Residue swaps in a nanobody against a fatty acyl-CoA reductase

The target is a fatty acyl-CoA reductase from Pentapetalae, possibly a single domain of the enzyme.

Target sequence: MTNLNLREEIWREVDVILNLAATTKFDERYDVALGINTLGASHVLNFSKKCVKLKMLLHVSTAYVSGEREGLILESPLKMGKALNGASGLDVDKEKKLVEEGLNELNELQATEETISLTMKELGMKRALMYGWPNTYVFTKAMGEMLLGQFKENLPLVILRPTIITLFWLD

Starting nanobody, numbered sequentially like the target and not by an antibody scheme: QVQLQESGGGLVQAGGSLRLSCKASGITLDNYIMTWYRQAPGKERELVALITGLGTTDTVDSVKGRFTISRDNVQNTVYLEMNNLKPEDTAVYYCNALDMLRGDRYWGQGTQVTVSS

Modelled complex:
């Protein structure tokens, strides 16, 4: 059995996809967080489109994608291009290119891995705050939702936004 | 408009010291990676040291312990302290500002450092 045949068999058989993967570090490197929390959603989406029996794609996000706002907060989909603070121009492909070009320039500068890591952490926080999200984690989760939300009419998508995960021992 | 002005170069005896300055206008240093490069005649431009917007520094092994990069956000100026200079440090030294948010790169015109035997 070839890898192609196995892959086609999976696409024909899967009816539920659960997307839980995320980095949980609030100040993670922007390249890492973007790859996992945002572009990882894109990879899951592309896989889901090929699943002919798919009944549900469950994506776990965070309540903080609506920000640290006061007053009434409505449960509503995030829209591509709409920043939390009202700024226009938020574009996941633009963010991806910014990261790729930044990494290429840091490598051209022959920067150490420590410098690259700290610079990418700084970039993530600055990009998040520029668009109104409190940190890199929440920002990249928000962009992941935006990618998935573009296809909600084409897929059986469910998005959960938990606030805090607290472990309790139940009798 | 972003402009970078290097100064402080000159002729110095081996074992001597110089302090290079890069005065920036049109930017705030907090949003940039500021880098010193150097280029000796007939050679490619090479990294010497950099300082990030949060103040993290990095220097290449060949100058580690002898060169120190720093900045003064009030004066909007980046410095390169060069100690124990050697003839192989002879080069034109360039200041570079890299905007990680927009990908823009700016260069100064350079300052000559010459280290005699």
């Amino acid at each position: 059995m070839t890898n192609l045949n196995l892959r086609e068999e999976i696409w024909r058989e899967v009816d539920v996809i659960l997307n839980l993967a995320a980095t949980t570090k609030f100040d993670e490197r922007y390249d890492v967080a973007l790859g996992i929390n945002t572009l990882g959603a894109s990879h899951v989406l592309n896989f889901s489109k090929k699943c002919v029996k798919l009944k549900m794609l469950l994506h776990v996000s965070t309540a903080y994608v609506s920000g640290e706002r006061e007053g009434l907060i409505l449960e509503s989909p995030l829209k591509m291009g709409k920043a939390l603070n009202g700024a226009s121009g938020l574009d996941v492909d633009k963010e991806k290119k910014l990261v790729e070009e930044g990494l290429n320039e840091l490598n051209e500068l022959q920067a150490t891995e420590e410098t690259i890591s700290l610079t990418m952490k700084e970039l993530g926080m600055k990009r998040a705050l520029m668009y109104g999200w409190p940190n890199t984690y929440v920002f990249t989760k928000a962009m992941g939702e935006m990618l998935l939300g573009q296809f909600k009419e084409n897929l059986p998508l469910v998005i959960l936004r938990p606030t805090i995960i607290t472990l309790f021992w139940l009798d | 408009q972003v402009q970078l002005q290097e100064s402080g170069g000159g002729l110095v005896q081996a074992g001597g010291s110089l302090r290079l300055s890069c005065k920036a206008s049109g930017i705030t240093l907090d949003n940039y990676i500021m880098t010193w490069y150097r280029q000796a005649p007939g050679k490619e431009r090479e990294l010497v040291a950099l300082i990030t917007g949060l103040g993290t520094t990095d220097t290449v092994d060949s100058v580690k312990g002898r060169f120190t990069i720093s900045r003064d956000n009030v004066q909007n100026t980046v410095y390169l302290e060069m100690n124990n200079l050697k003839p192989e440090d002879t080069a034109v030294y360039y200041c570079n500002a890299l905007d990680m948010l927009r990908g823009d790169r700016y260069w100064g015109q350079g300052t000559q450092v010459t280290v005699s035997s």

All structures and binding effects here are computational predictions; none was measured.

The first step puts isoleucine in place of Leu98, in the binder's CDR3 loop. Engagement of the target by this variant is predicted to wane. Isoleucine is as large and hydrophobic as leucine, but it branches next to the backbone, which restricts the shapes a loop can take. Neither version has a reliable position on the target, so the loss cannot be traced to a contact. The starting sequence remains the best design so far.

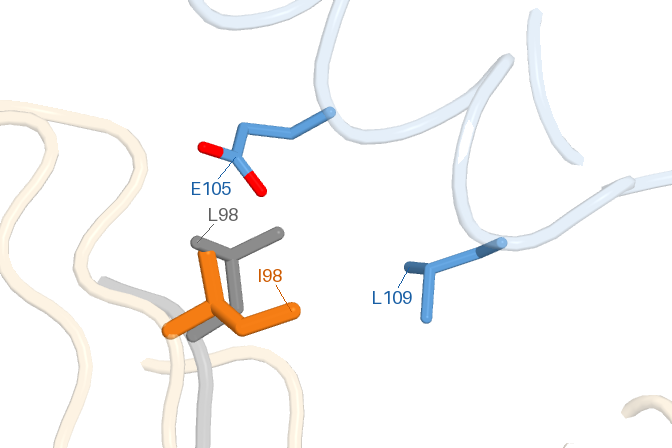
Isoleucine in place of binder Leu98, with the old side chain gray, the new one orange and the target's Glu105 and Leu109 blue. The close-ups each come from a single predicted structure, whose polar contacts are dashed; the discussion ignores those that don't recur across predictions.

If tyrosine is engineered in place of Met100, also in CDR3, the target is expected to find the binder a looser partner. A slender, flexible side chain gives way to a broad, rigid ring that may be harder to accommodate. That is only an inference, since the binding mode is uncertain with either residue. Methionine stays.

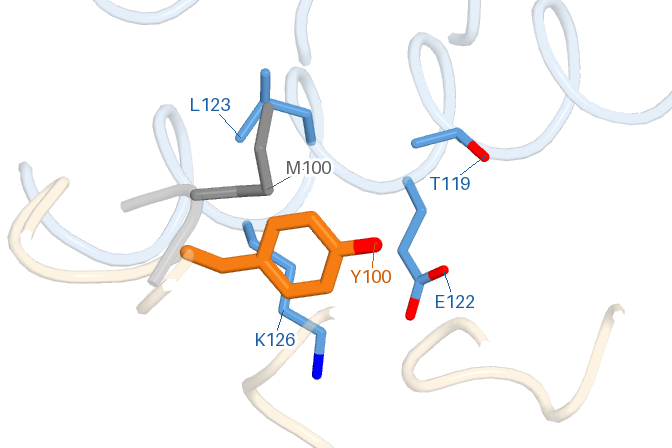
Tyrosine in place of binder Met100, with the old binder laid onto the new pose and the target's Thr119, Glu122, Leu123 and Lys126 drawn.

If you put asparagine in place of Gly53, in CDR2, predicted binding to the target goes down. Glycine lets a loop turn sharply and approach a surface closely, and adding a side chain can interfere with both. The model places neither version convincingly, so it cannot show whether either effect applies. Glycine is kept.

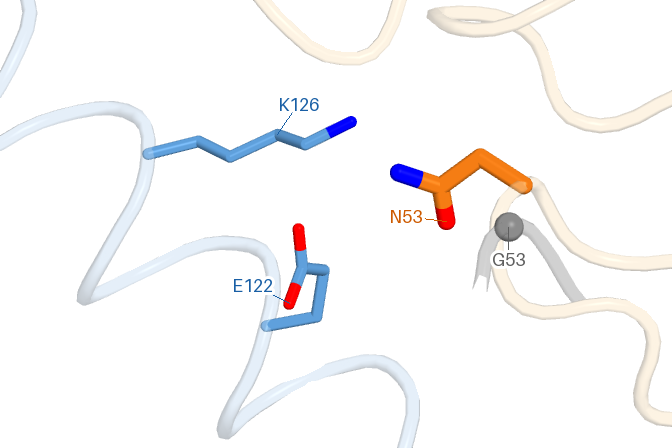
Asparagine in place of binder Gly53, shown with the target's Glu122 and Lys126.

With leucine in place of Met100 in CDR3, the binder is predicted to hold the target about as tightly as the best design so far does. Set beside the tyrosine result, this suggests that the position tolerates a medium-sized aliphatic side chain better than an aromatic ring. There are still no trustworthy contacts to compare, and the swap is not adopted.

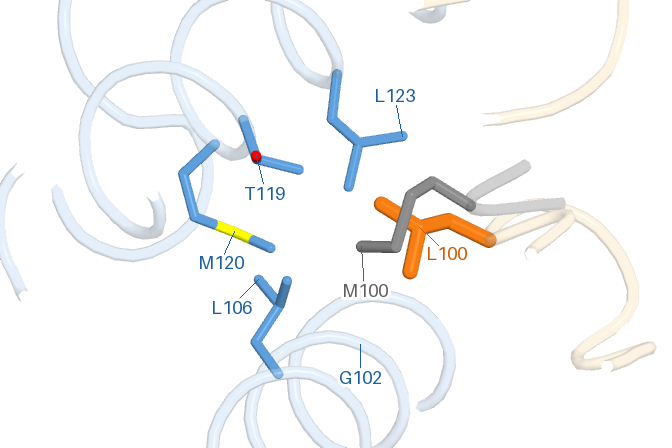
Leucine in place of binder Met100, shown with the target's Gly102, Leu106, Thr119, Met120 and Leu123.

If methionine is introduced in place of the neighboring Leu101, the computed verdict for binding is essentially no change. The two residues are similar in size and hydrophobicity, which may make them interchangeable here. How the nanobody sits on the target remains unresolved, and leucine stays.

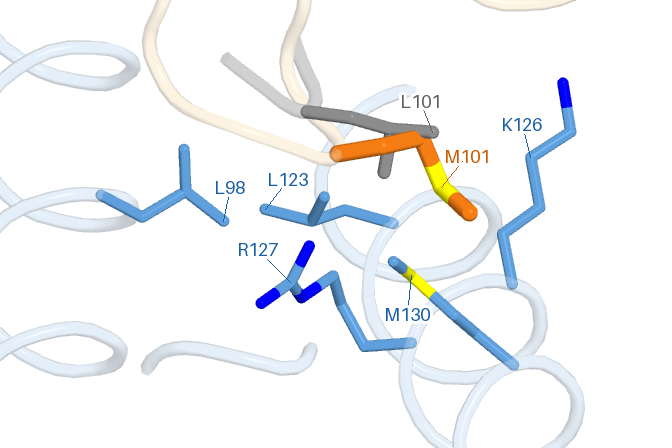
Methionine in place of binder Leu101, shown with the target's Leu98, Leu123, Lys126, Arg127 and Met130.

If tyrosine takes the place of Leu54, in CDR2, predicted binding is poorer. The ring adds bulk and a polar hydroxyl where there was a smaller, purely hydrophobic group. Without a dependable pose for either version, the cause of the loss is open. The starting sequence is still the best design so far.

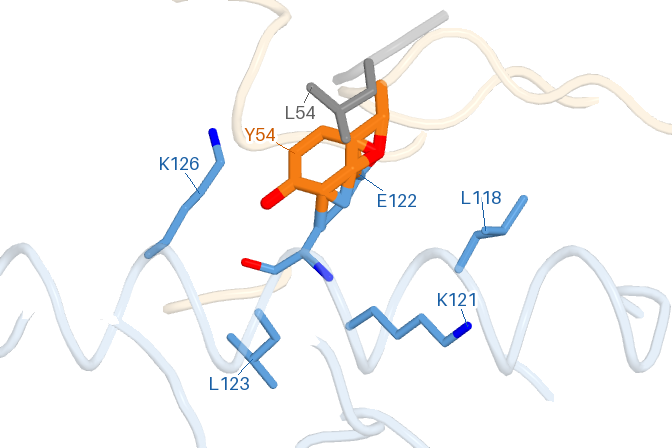
Tyrosine in place of binder Leu54, shown with the target's Leu118, Lys121, Glu122, Leu123 and Lys126.

The next step puts serine in place of Thr57, further along CDR2. Predicted engagement of the target intensifies greatly. With threonine the nanobody has no settled position, whereas with serine it adopts a credible one, in which Ser57 only grazes the target's Thr115. So light a touch cannot explain so large a gain. Serine keeps the hydroxyl and drops a methyl group, and the smaller, unbranched residue may let the surrounding stretch of CDR2 lie more comfortably against the target. The Ser57 variant becomes the best design so far, and the next swap is made on it.

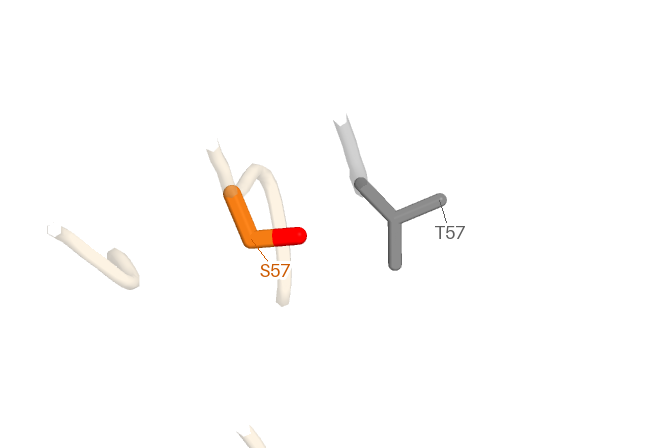
Serine in place of binder Thr57, with no target residue close enough to be drawn.

If methionine is engineered in place of Arg102, in CDR3, the target is expected to find the binder a far looser partner. Arg102 makes a backbone hydrogen bond to the target's Lys94, and with methionine the whole pose becomes uncertain. Methionine could in principle make the same backbone bond, so that contact alone does not explain the loss. Arginine's charge, or its preference for water, may help hold the loop in a suitable shape. Arginine is retained.

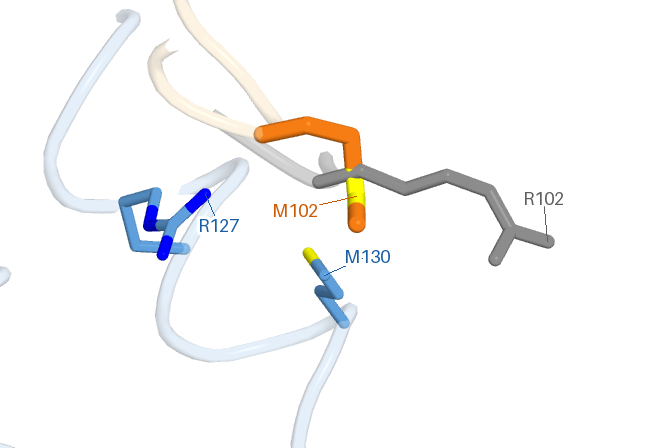
Methionine in place of binder Arg102, shown with the target's Arg127 and Met130.

If you put glutamate in place of Asp30, in CDR1, predicted binding goes down sharply. Asp30 only brushes the target's Glu122 and Lys126, yet with glutamate the model no longer finds a convincing placement. The swap preserves the negative charge and adds one methylene group, so charge alone is evidently not enough. The faint original contacts do not account for the size of the effect, and aspartate stays.

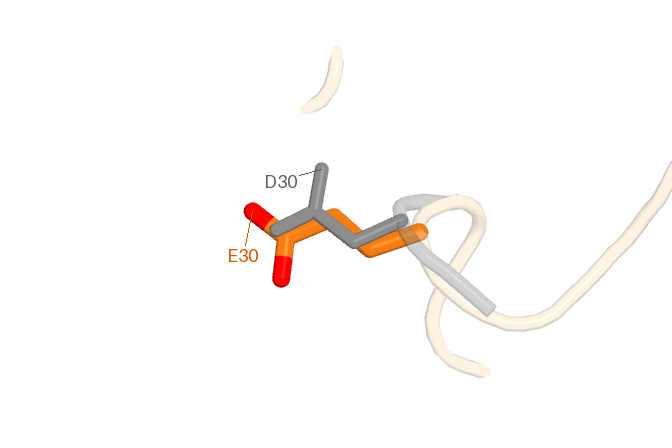
Glutamate in place of binder Asp30, with no target residue near enough to appear.

With serine in place of the same Asp30, the binder is predicted to hold the target much more loosely than the best design so far does. The glancing contacts with the target's Glu122 and Lys126 again give way to an unresolved pose. Glutamate keeps the charge but is longer, while serine is short but uncharged. A reading that fits both is that the position needs a carboxylate close to the backbone, perhaps to shape CDR1. Asp30 is kept.

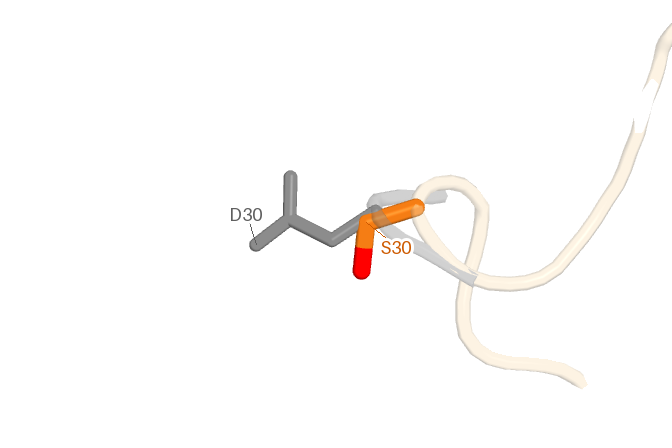
Serine in place of binder Asp30, with no target residue within drawing range.

If tyrosine is introduced in place of Leu50, in CDR2, the computed verdict for binding is little or no change. Leucine rests against the target's Leu109, and the larger ring keeps that contact while also reaching Ala111 and Thr115. The nanobody shifts on the target, bringing binder Ile33 against Leu109, binder Leu54 against Leu118 and binder Leu98 against Glu105. In exchange, two framework residues let go: Tyr37 loses its hydrogen bond to the target's Glu105, and Leu47 leaves Glu105 and Glu108. The gains and losses appear to cancel, which shows why a side chain that touches more of the target need not improve a design. Leucine stays.

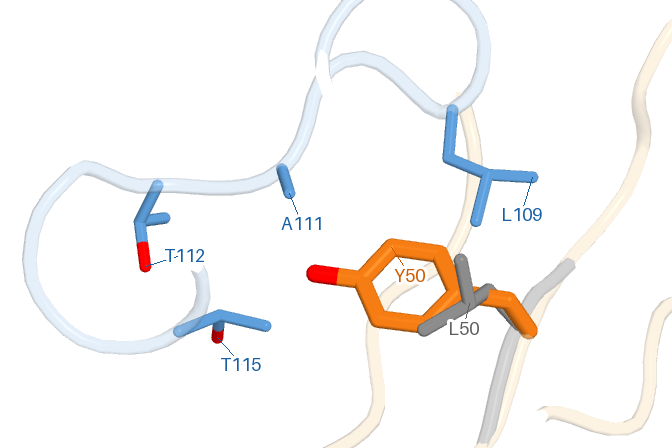
Tyrosine in place of binder Leu50, with the old binder laid onto the new pose and the target's Leu109, Ala111, Thr112 and Thr115 drawn.

If alanine takes the place of Gly103, in CDR3, binding to the target is predicted to be better. Glycine makes only passing contact with the target's Leu98 and Arg127, whereas alanine nestles against that leucine. A methyl group suits such a hydrophobic neighbor, and it may also steady the loop by limiting backbone motion. Elsewhere, framework residue Asp61 gains a backbone hydrogen bond to the target's Gln110. The design carrying both Ser57 and Ala103 is now the best design so far.

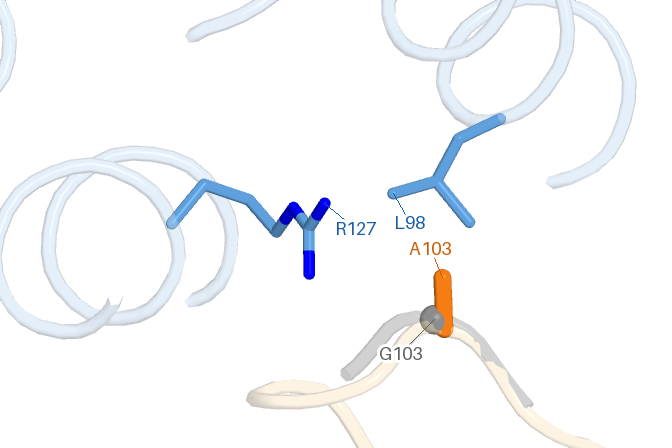
Alanine in place of binder Gly103, shown with the target's Leu98 and Arg127.

The next step puts histidine in place of Thr56, in CDR2. Engagement of the target is predicted to wane markedly. Threonine fits against both Thr115 and Leu118 on a target helix, but histidine keeps only the contact with Leu118. Binder Asp58 also loses its packing on Thr115, and the bond from binder Asp61 to Gln110 disappears. The imidazole ring is plausibly too large for this close approach and disturbs the neighboring contacts. Threonine is retained.

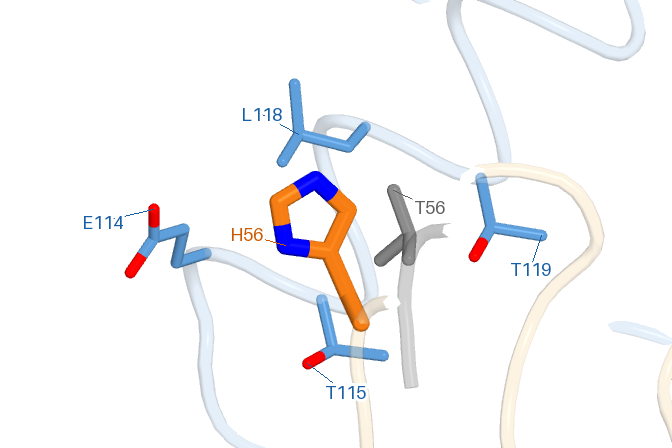
Histidine in place of binder Thr56, shown with the target's Glu114, Thr115, Leu118 and Thr119.

If aspartate is engineered in place of Leu101, in CDR3, the target is expected to find the binder a much looser partner. Leucine lies against the target's Lys126 and Met130 and makes a backbone hydrogen bond to Arg127. Aspartate keeps that bond and the Met130 contact but loses the packing on Lys126, and it forms no salt bridge with either basic residue. Further away, binder Asp58 leaves Ala111 and binder Asp61 loses its bond to Gln110. Since methionine was tolerated here earlier, although in an uncertain pose, the position seems to call for a hydrophobic side chain. Lysine has a long hydrocarbon stem, so it can be a packing partner as well as a charge. Leucine stays.

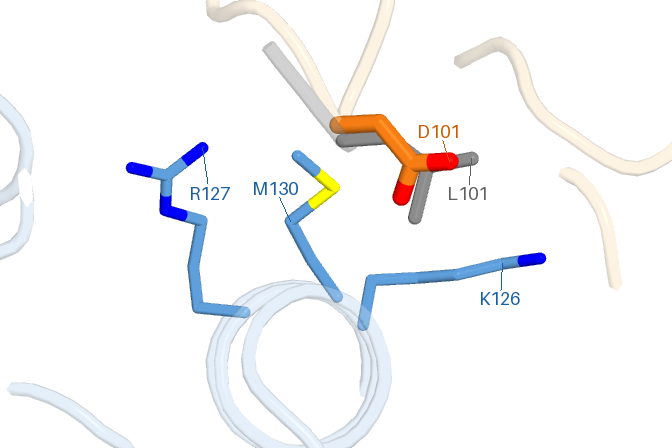
Aspartate in place of binder Leu101, shown with the target's Lys126, Arg127 and Met130.

If you put leucine in place of Arg102, in CDR3, predicted binding goes down. In the current design the arginine merely skims the target's Arg127. Leucine instead packs against Met130, and binder Asp30 gains a backbone hydrogen bond to Lys126, while the bond from binder Asp61 to Gln110 is lost. These contacts do not clearly explain the decline. Both hydrophobic replacements at this position fare worse than arginine, which suggests a role for its charged side chain beyond direct contact. Arginine is kept.

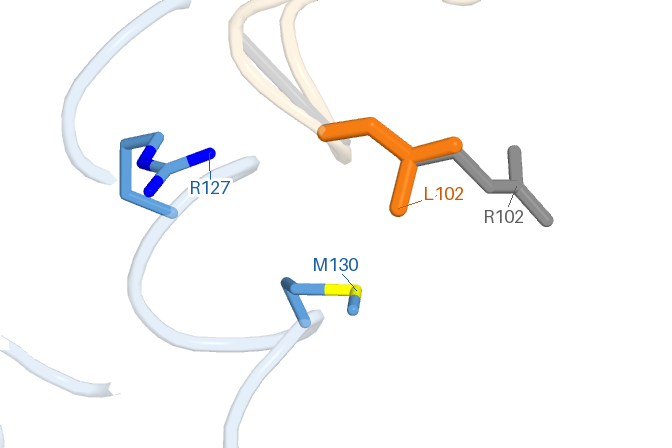
Leucine in place of binder Arg102, shown with the target's Arg127 and Met130.

With proline in place of Leu98, in CDR3, the binder is predicted to hold the target far more loosely than the best design so far does. The binder's leucine packs against the target's own Leu98, which the shorter proline hardly reaches. The pose shifts, and CDR2 suffers as well: Gly53 loses its backbone hydrogen bond to the target's Glu122, and Asp58 loses both its packing on Ala111 and its hydrogen bond to the backbone of Thr112. Proline and isoleucine each restrict the backbone and alter the side chain's reach, so both results are consistent with a need for leucine's particular shape. The swap is set aside.

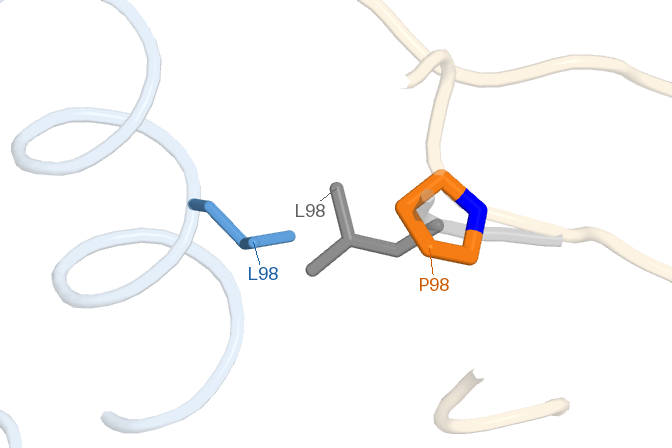
Proline in place of binder Leu98, with the old binder laid onto the new pose and the target's Leu98 drawn.

The best design overall carries two swaps, serine in place of Thr57 and alanine in place of Gly103. It is predicted to bind far better than the starting nanobody, and its interface is modelled with confidence.

Final sequence: QVQLQESGGGLVQAGGSLRLSCKASGITLDNYIMTWYRQAPGKERELVALITGLGTSDTVDSVKGRFTISRDNVQNTVYLEMNNLKPEDTAVYYCNALDMLRADRYWGQGTQVTVSS

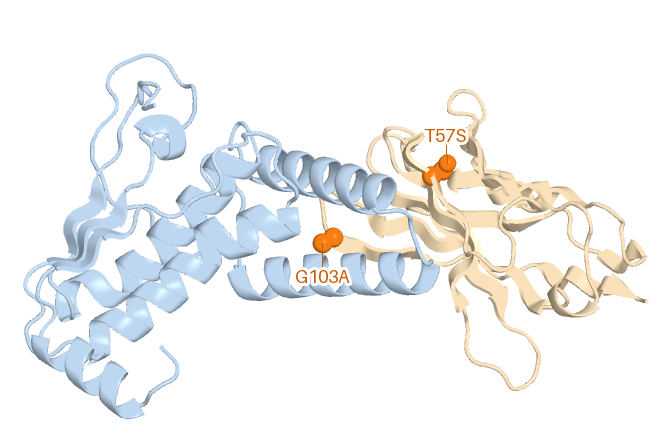
The whole final complex, with the target pale blue, the binder pale orange and the side chains of binder Ser57 and Ala103 as orange spheres.

The predictions favor a binder that covers the target's helical surface from Leu98 to Met130, including the short loop from Gln110 to Thr112. In CDR2 they favor compact side chains and a closely approaching backbone. Binder Thr52 and the backbones of Gly53 and Leu54 hydrogen-bond to the target's Glu122, Thr56 packs on Thr115 and Leu118, and Asp58 bonds to Thr115 and the backbone of Thr112. Serine is preferred to threonine at binder position 57, although it scarcely meets the target.

In CDR3 the predictions favor nonaromatic hydrophobic residues at the packing positions. Binder Leu98 and Ala103 meet the target's Leu98, Met100 lies against Glu122, Leu123 and Lys126, and Leu101 covers Lys126 and Met130. The backbones of Met100 and Leu101 also bond to the target's Arg127. Polar partners complete the interface: binder Arg105 forms a salt bridge with Glu105, Tyr37 hydrogen-bonds to the same glutamate, Asn31 bonds to Lys126, and the Asp61 backbone bonds to Gln110. Binder Leu50 and Val60 rest on the target's Leu109, and Leu47 on Glu105 and Glu108.

The predictions disfavor a ring at binder position 56, a negative charge at 101, proline at 98 and hydrophobic replacements for Arg102. On the weaker evidence of uncertain poses, they also disfavor tyrosine at 54 or 100, asparagine at 53 and isoleucine at 98. They favor keeping Asp30, which like Arg102 seems to matter more than its contacts suggest. The changes that improve predicted binding are small ones, each removing or adding a single methyl group.